# Substitutions in an antibody Fv against a SpoU-type methyltransferase

The target was a bacterial protein containing a SpoU-type tRNA/rRNA methyltransferase domain, and the binder was an antibody Fv. All structures and outcomes were computed rather than measured, with each effect judged by comparing predicted interfaces.

Target sequence: MVACAAMRSHVNLSHIVRTCGCFGISRVIACGAAGLHGRIARDGGLTVGLDVHRSLPPVLDRLRAEGFQLVGLEQTTHAERLFSFAFVPKTVLVVGNERTGLETDVLSRLDRVAEIPMAGLPHSLNAATSAAIAIYEYCRQHPAEGGVP

Starting design: VH: QVQLQQSGPRLVRPSQTLSLTCAISGDSITTDGTRWSWIRQSPSRGLEWLGRTLYSSGAVNDYAVSVKSRITVNPDTSRNQFTLQLNSVTPEDTALYYCAREVQLEKGKLSWTFDYWGQGTLVTVSS VL: QSALTQPASVSGSPGQSITISCTGTSSDIGSGHGVNWYQQHPDKAPKVLLYEVSKRPSGVSSRFSGSKSGNTASLTISGLQAEDQADYHCSSHINLRVWVFGGGTKLTVL

In silico complex, binder last:
Amino acid sequence: MVACAAMRSHVNLSHIVRTCGCFGISRVIACGAAGLHGRIARDGGLTVGLDVHRSLPPVLDRLRAEGFQLVGLEQTTHAERLFSFAFVPKTVLVVGNERTGLETDVLSRLDRVAEIPMAGLPHSLNAATSAAIAIYEYCRQHPAEGGVP
Amino acid sequence: QVQLQQSGPRLVRPSQTLSLTCAISGDSITTDGTRWSWIRQSPSRGLEWLGRTLYSSGAVNDYAVSVKSRITVNPDTSRNQFTLQLNSVTPEDTALYYCAREVQLEKGKLSWTFDYWGQGTLVTVSS
Amino acid sequence: QSALTQPASVSGSPGQSITISCTGTSSDIGSGHGVNWYQQHPDKAPKVLLYEVSKRPSGVSSRFSGSKSGNTASLTISGLQAEDQADYHCSSHINLRVWVFGGGTKLTVL
Repeated sequence: MVACAAMRSHVNLSHIVRTCGCFGISRVIACGAAGLHGRIARDGGLTVGLDVHRSLPPVLDRLRAEGFQLVGLEQTTHAERLFSFAFVPKTVLVVGNERTGLETDVLSRLDRVAEIPMAGLPHSLNAATSAAIAIYEYCRQHPAEGGVP
Repeated sequence: QVQLQQSGPRLVRPSQTLSLTCAISGDSITTDGTRWSWIRQSPSRGLEWLGRTLYSSGAVNDYAVSVKSRITVNPDTSRNQFTLQLNSVTPEDTALYYCAREVQLEKGKLSWTFDYWGQGTLVTVSS
Repeated sequence: QSALTQPASVSGSPGQSITISCTGTSSDIGSGHGVNWYQQHPDKAPKVLLYEVSKRPSGVSSRFSGSKSGNTASLTISGLQAEDQADYHCSSHINLRVWVFGGGTKLTVL
């Protein structure tokens, strides 16, 4: 499952939903205005449930109570490196705003944070690109859950 | 200036409930992203984190596995305090109990620390 | 959940350097999680000495330094002084929500 902070760009959310559809991830949680958007949901090939909420923290609290591990995707000191990150099967990948990343109230709720190490410049990736890399790695570890055969 | 003031009984009989209160001044229990913990110390186990509350749109609690079946941490936003309840105590629960504030010393970093501690309450569990 | 391993005691003479180790697992210290150190004088609450492995809060002497390699963190005290005689505790996370502490190290200044 993927949960997204409010995105500045519907294009990034659309790419995340399409990536989830391609890898068999069945749910995306987005934050934003009501009416976000039958077109974006269809980018998931009719297999991705897109749930839109006003804010992320209450949703994260509910998902953790359901037994999900909350994993943030953020470039920050002491995050775990993605290429050695062991995902549990019941994972929510939490993706931050394109410009501000994961806010304090979201960070305080996470179980773990993964980062994608970067040796070059620029020091950041597009949010949808970062999410796609993390989704692929999860599916590599758990083919039955979100599976590439 | 943040201060944590503890109160509660220092002697508790086996099988009873240990109950302690931590009153907060200079901060609010509802401060976004701030977490509030109970920690105990004994000669045999050293420092042991017991549990926490995070209050935002409601209380979110985490407990150490060792005490999870017996512990409750309750925020009280109207009194700006939080409590520890530990059920069915045994002499092994004899310890010096602290409340503490968990914060990020560098905002936005994965760097949590206990920056303010209560004065400590030595609780003896004995018949 | 596993506690972090510290030596029970260390000692040193004034002016010497000493190192206190803190060994965890790949699930805490080895996962890139931060490491904190707390100093505790007798009858006092612990006080933050280092955070994020090696960072010093305002007011902490540069004689205190920290490092990490693999599953082991180290606190080094250079130029040992009598006031450094205290208990030292390390901590880390199993994840961002679950803390583990070391057993503590009693430092005696000879």

Binder residues are marked HC (heavy chain) or LC (light chain), and numbering is sequential along each chain.

The starting design sat across a short target helix and the residues following it. HC W112 and HC L54 lay against target S108, whose backbone accepted a hydrogen bond from HC R35, while HC L54 and HC S56 met target R109. In CDR-L3, LC L96 and LC R97 together covered target R109 to R112. HC L110 rested on target T76, A79 and V113, and LC G32 and LC E52 met target H78. On another helix, target D61 touched HC V60, and target R64 formed a salt bridge with the framework residue HC D62. Two pairs of like charges lay close: HC D32 with target D105, and LC R97 with target R64.

Each design was built on and compared with the reference, meaning the best design so far, initially the starting one.

1. HC L54T/S56G gave a poorer predicted binder. In the reference, these CDR-H2 residues supplied leucine packing against target S108 and R109 and a serine hydrogen bond to R109. The variant could not be placed reliably on the target, and this comparison alone could not separate the two substitutions.

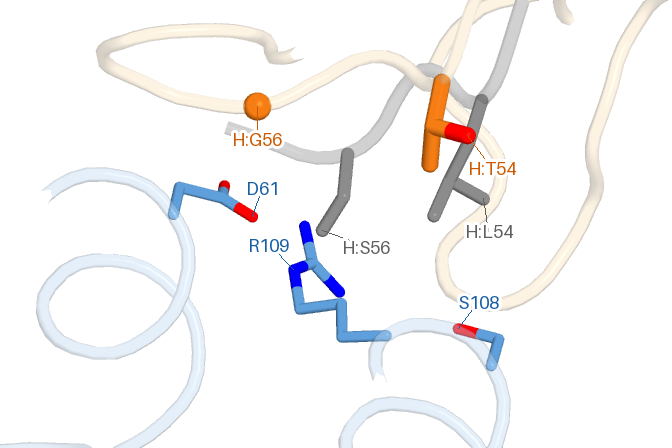
HC L54T/S56G beside target D61, S108 and R109, with old side chains gray, new ones orange and target residues blue. The close-ups each come from a single predicted structure, whose polar contacts are dashed; the text goes by what most predictions agree on, which may be fewer bonds.

2. With LC L96Y, the modelled interface deteriorated. The leucine had nestled against target L110, D111 and R112, making a backbone-to-backbone hydrogen bond with D111. No dependable pose emerged for the variant, but a bulky, rigid ring may have been hard to fit where the two backbones came so close.

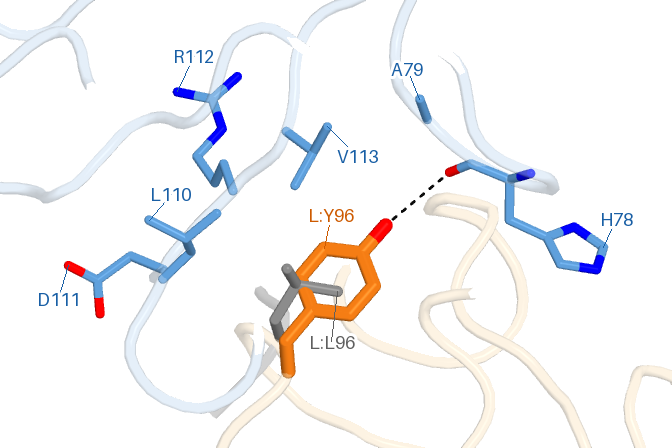
LC L96Y among target H78, A79 and L110 to V113.

3. HC K107N/LC G34N was a poorer predicted binder. HC K107 had only grazed target T104, as LC G34 had target H78, and the variant's placement was uncertain. Such faint contacts did not explain the result or implicate either substitution in particular.

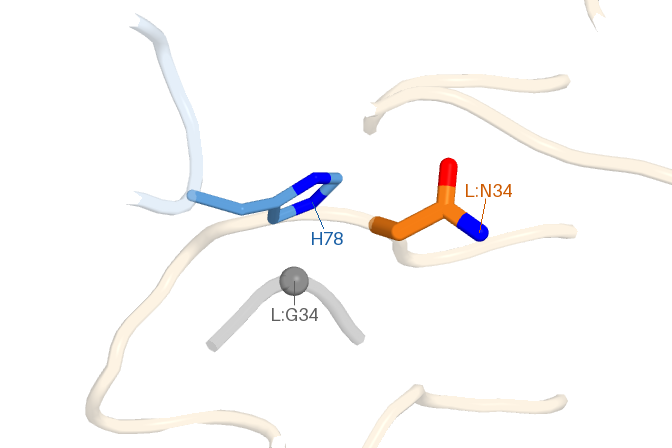
LC G34N next to target H78.

4. LC S31Y made the modelled interface deteriorate. This CDR-L1 serine had sat at the rim, just within reach of target E80. Tyrosine may have crowded the neighbouring target residues, although the variant had no trustworthy pose in which to check that.

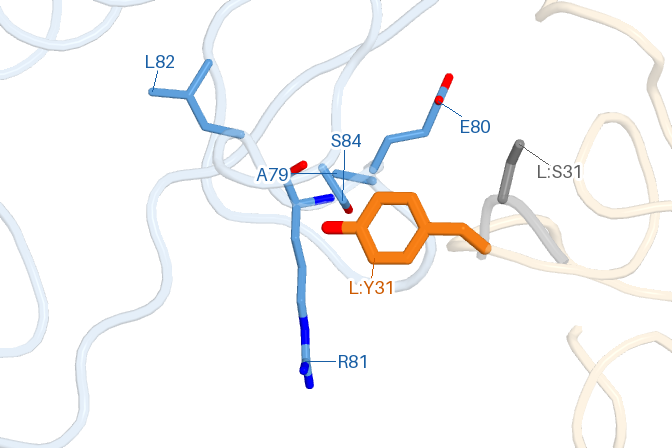
LC S31Y laid onto the reference pose, near target A79, E80, R81, L82 and S84.

5. Combining HC L54Y/N61R produced a poorer predicted binder. HC L54 had covered target S108 and R109, while HC N61 had brushed target R64. The new complex was too uncertain to read. The ring might have disturbed the packing, or the added arginine might have been repelled by target R64.

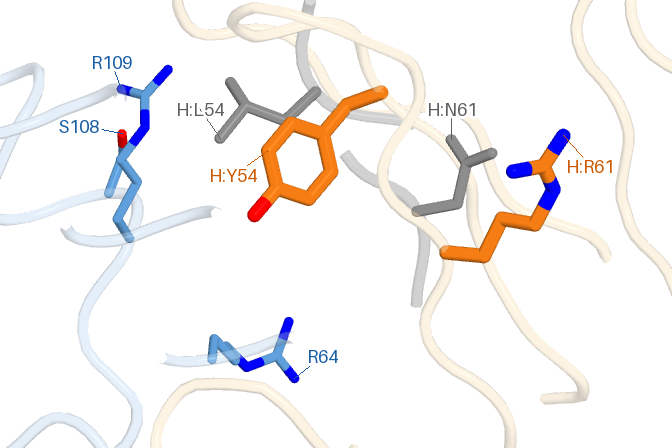
HC L54Y/N61R with target R64, S108 and R109.

6. The modelled interface deteriorated with HC S56T. Serine had hydrogen-bonded to target R109, whereas the threonine variant found no convincing position on the target. Threonine keeps the hydroxyl but adds a methyl branch, which suggested that this part of the loop tolerated extra bulk poorly.

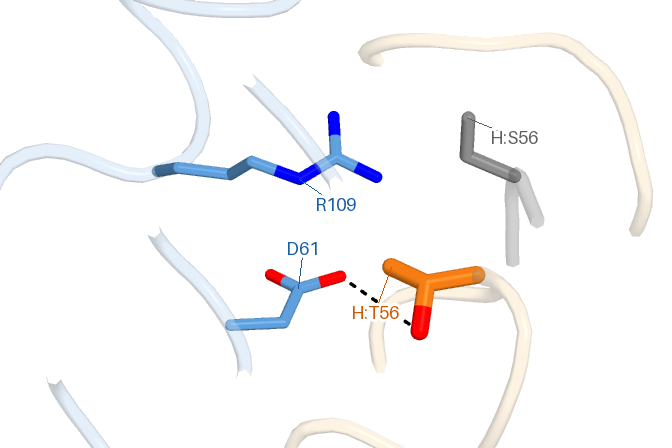
HC S56T near target D61 and R109.

7. HC W112T yielded a poorer predicted binder. This CDR-H3 tryptophan had lain against target S108, a residue small enough to let a broad ring approach the helix closely. Threonine probably could not cover the same surface, though its contacts could not be reliably assigned.

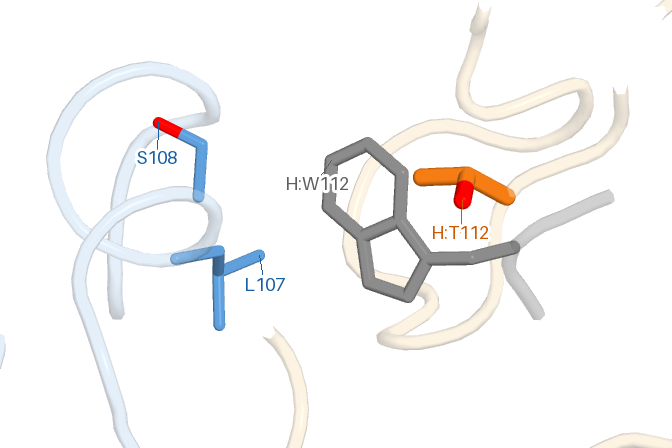
HC W112T beside target L107 and S108.

8. With HC S56G alone, the modelled interface improved, and this design became the reference. The hydrogen bond to target R109 disappeared, leaving glycine only glancing contact with target D61 and R109. The contacts at this position did not explain the gain, but less bulk or a freer backbone may have helped the loop settle, consistent with the threonine result. In hindsight, HC L54T was the likely liability in design 1.

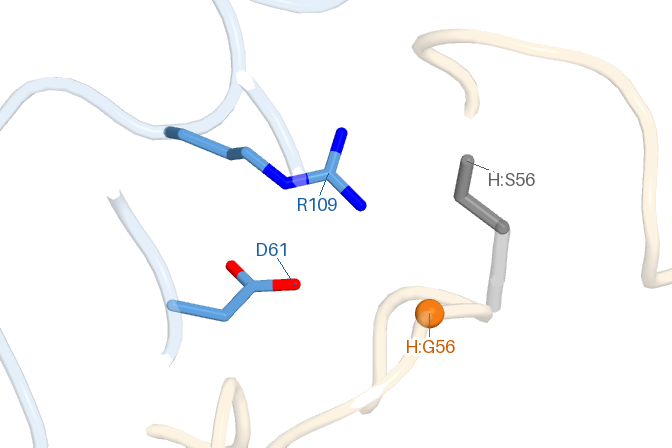
HC S56G near target D61 and R109.

9. LC H93Y left the modelled interface about as good as before and was not carried forward. Neither histidine nor tyrosine kept a consistent contact with the target, so exchanging one ring for another at this CDR-L3 position probably changed little that the target encountered.

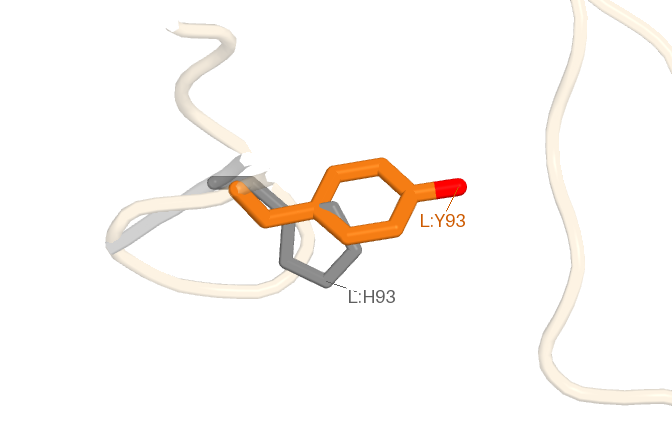
LC H93Y, with no target residue close enough to be drawn.

10. LC R97E was a far poorer predicted binder. Despite lying near the positive target R64, arginine had packed against target R64, R109, L110 and D111, hydrogen-bonded to the backbone of R109 and formed a salt bridge with D111. The variant had no credible pose. The shorter glutamate probably gave up much of that network and brought a negative charge near target D111.

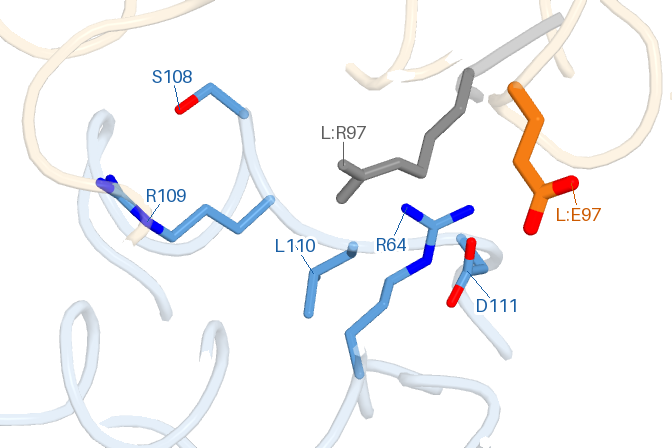
LC R97E laid onto the reference pose, with target R64 and S108 to D111.

11. After HC G33Y, the modelled interface deteriorated sharply. The backbone of this CDR-H1 glycine had hydrogen-bonded to target D105. The variant could not be positioned with confidence, but a large side chain plausibly blocked that close approach or disfavoured a loop shape available to glycine.

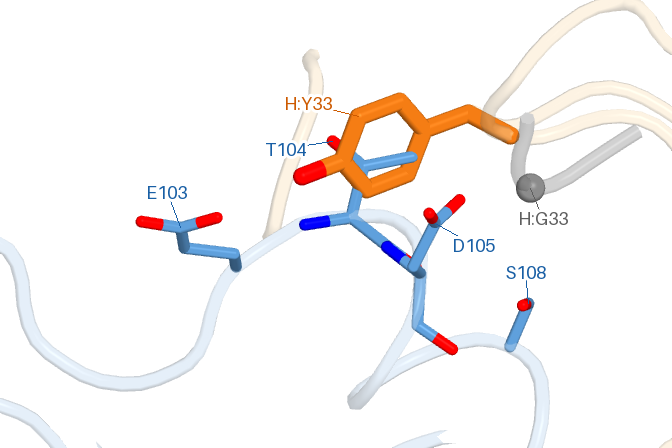
HC G33Y laid onto the reference pose, with target E103, T104, D105 and S108.

12. HC W112S gave a much poorer predicted binder. In this reference, the tryptophan covered both target L107 and S108, while the serine variant's placement was unresolved. Together with design 7, this suggested that a small polar side chain could not replace the ring's packing surface.

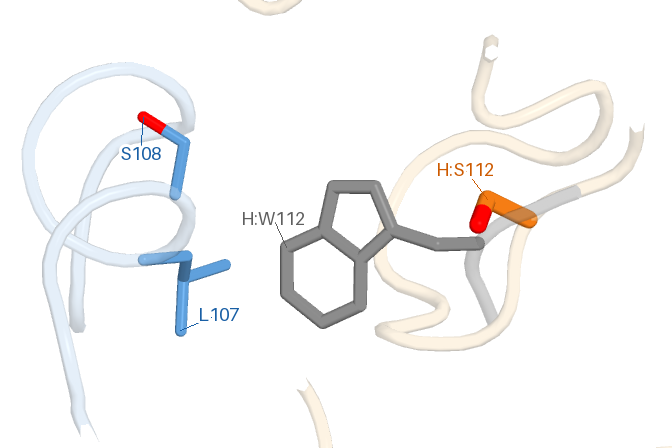
HC W112S beside target L107 and S108.

13. With HC V60L/LC G34E, the modelled interface deteriorated. Leucine kept valine's contact with target D61 and also reached target R109, and LC N95 gained packing against target R112. However, LC E34 lacked glycine's faint contact with target H78, and the backbone hydrogen bond from LC G32 to that histidine vanished. These losses may have outweighed the added packing, but neither substitution was tested alone.

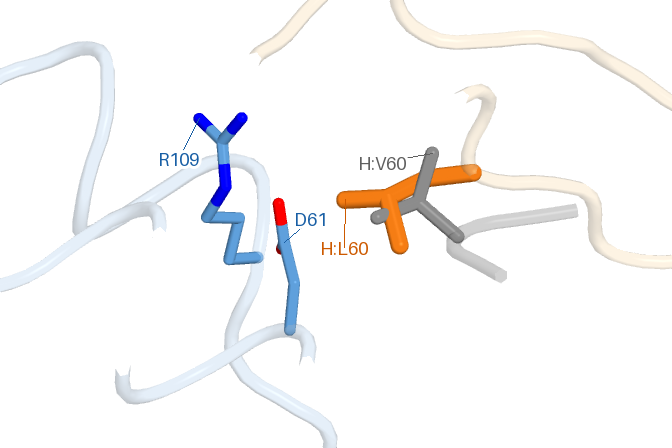
HC V60L with target D61 and R109.

14. HC Q104L/LC H93Y was a better predicted binder, and both substitutions entered the reference. Where HC Q104 had only skimmed target T104 and L107, leucine packed against both, although HC W112 lost its contact with target L107. LC Y93 now brushed target H78. Because LC H93Y alone had made little difference, the gain probably came from the leucine, whose nonpolar side chain suited the target's threonine methyl and leucine. A joint effect remained possible.

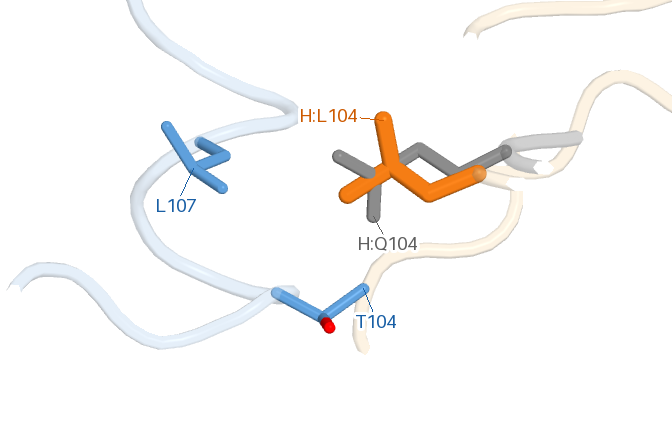
HC Q104L beside target T104 and L107.

15. LC E52S improved the modelled interface and was kept. This CDR-L2 glutamate had rested against target H78, whereas serine hardly reached it, and HC L110 now packed against the histidine. The smaller, uncharged side chain may have let the ring settle against a nonpolar partner.

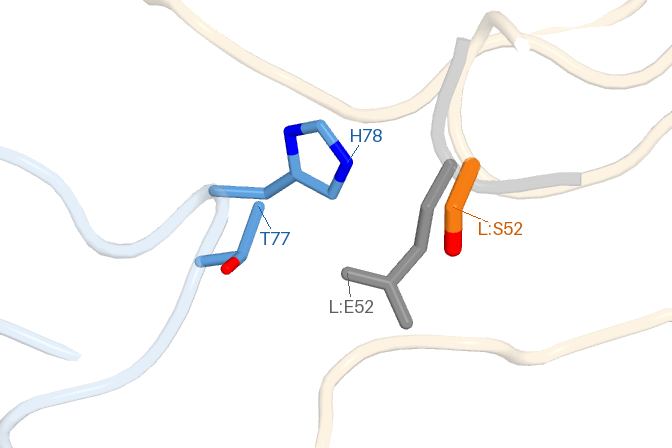
LC E52S next to target T77 and H78.

Design 15 was the best overall, carrying HC S56G/Q104L and LC E52S/H93Y. It was a far better predicted binder than the starting design, although its interface was modelled with only moderate confidence.

Final design: VH: QVQLQQSGPRLVRPSQTLSLTCAISGDSITTDGTRWSWIRQSPSRGLEWLGRTLYGSGAVNDYAVSVKSRITVNPDTSRNQFTLQLNSVTPEDTALYYCAREVLLEKGKLSWTFDYWGQGTLVTVSS VL: QSALTQPASVSGSPGQSITISCTGTSSDIGSGHGVNWYQQHPDKAPKVLLYSVSKRPSGVSSRFSGSKSGNTASLTISGLQAEDQADYHCSSYINLRVWVFGGGTKLTVL

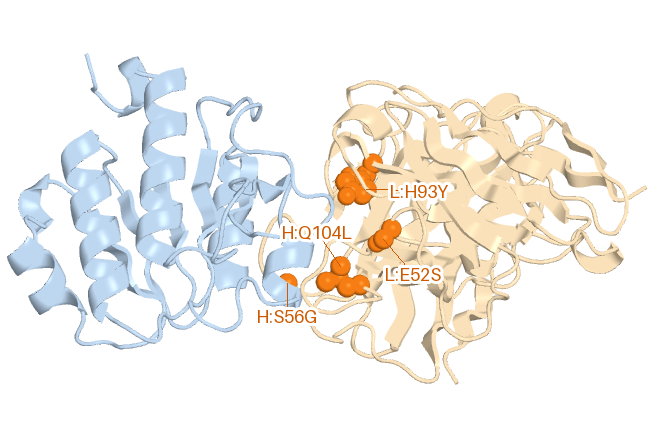
The whole final complex, with the target pale blue, the binder pale orange and side chains that differ from the start as orange spheres.

Against this target, the predictions favored close coverage of target T104 to V113. On its helical part, that meant a large aromatic at HC 112 and probably leucines at HC 104 and HC 54, with HC R35 hydrogen-bonding to the target backbone. Beyond the helix, it meant leucine at LC 96 and the long, positive arginine at LC 97, each combining packing with a hydrogen bond to the target backbone. The salt bridge from HC D62 to target R64 was also present in the final model, though its importance went untested.

Around these contacts, the predictions favored small residues: glycine at HC 33 and HC 56, and serine at LC 52, with target H78 held by HC L110 and the backbone of LC G32. They disfavored small polar replacements for HC W112, charge reversal at LC 97, and tyrosine at HC 33, LC 31 or LC 96. Replacing LC G34 also looked unfavorable, although that evidence came only from paired substitutions.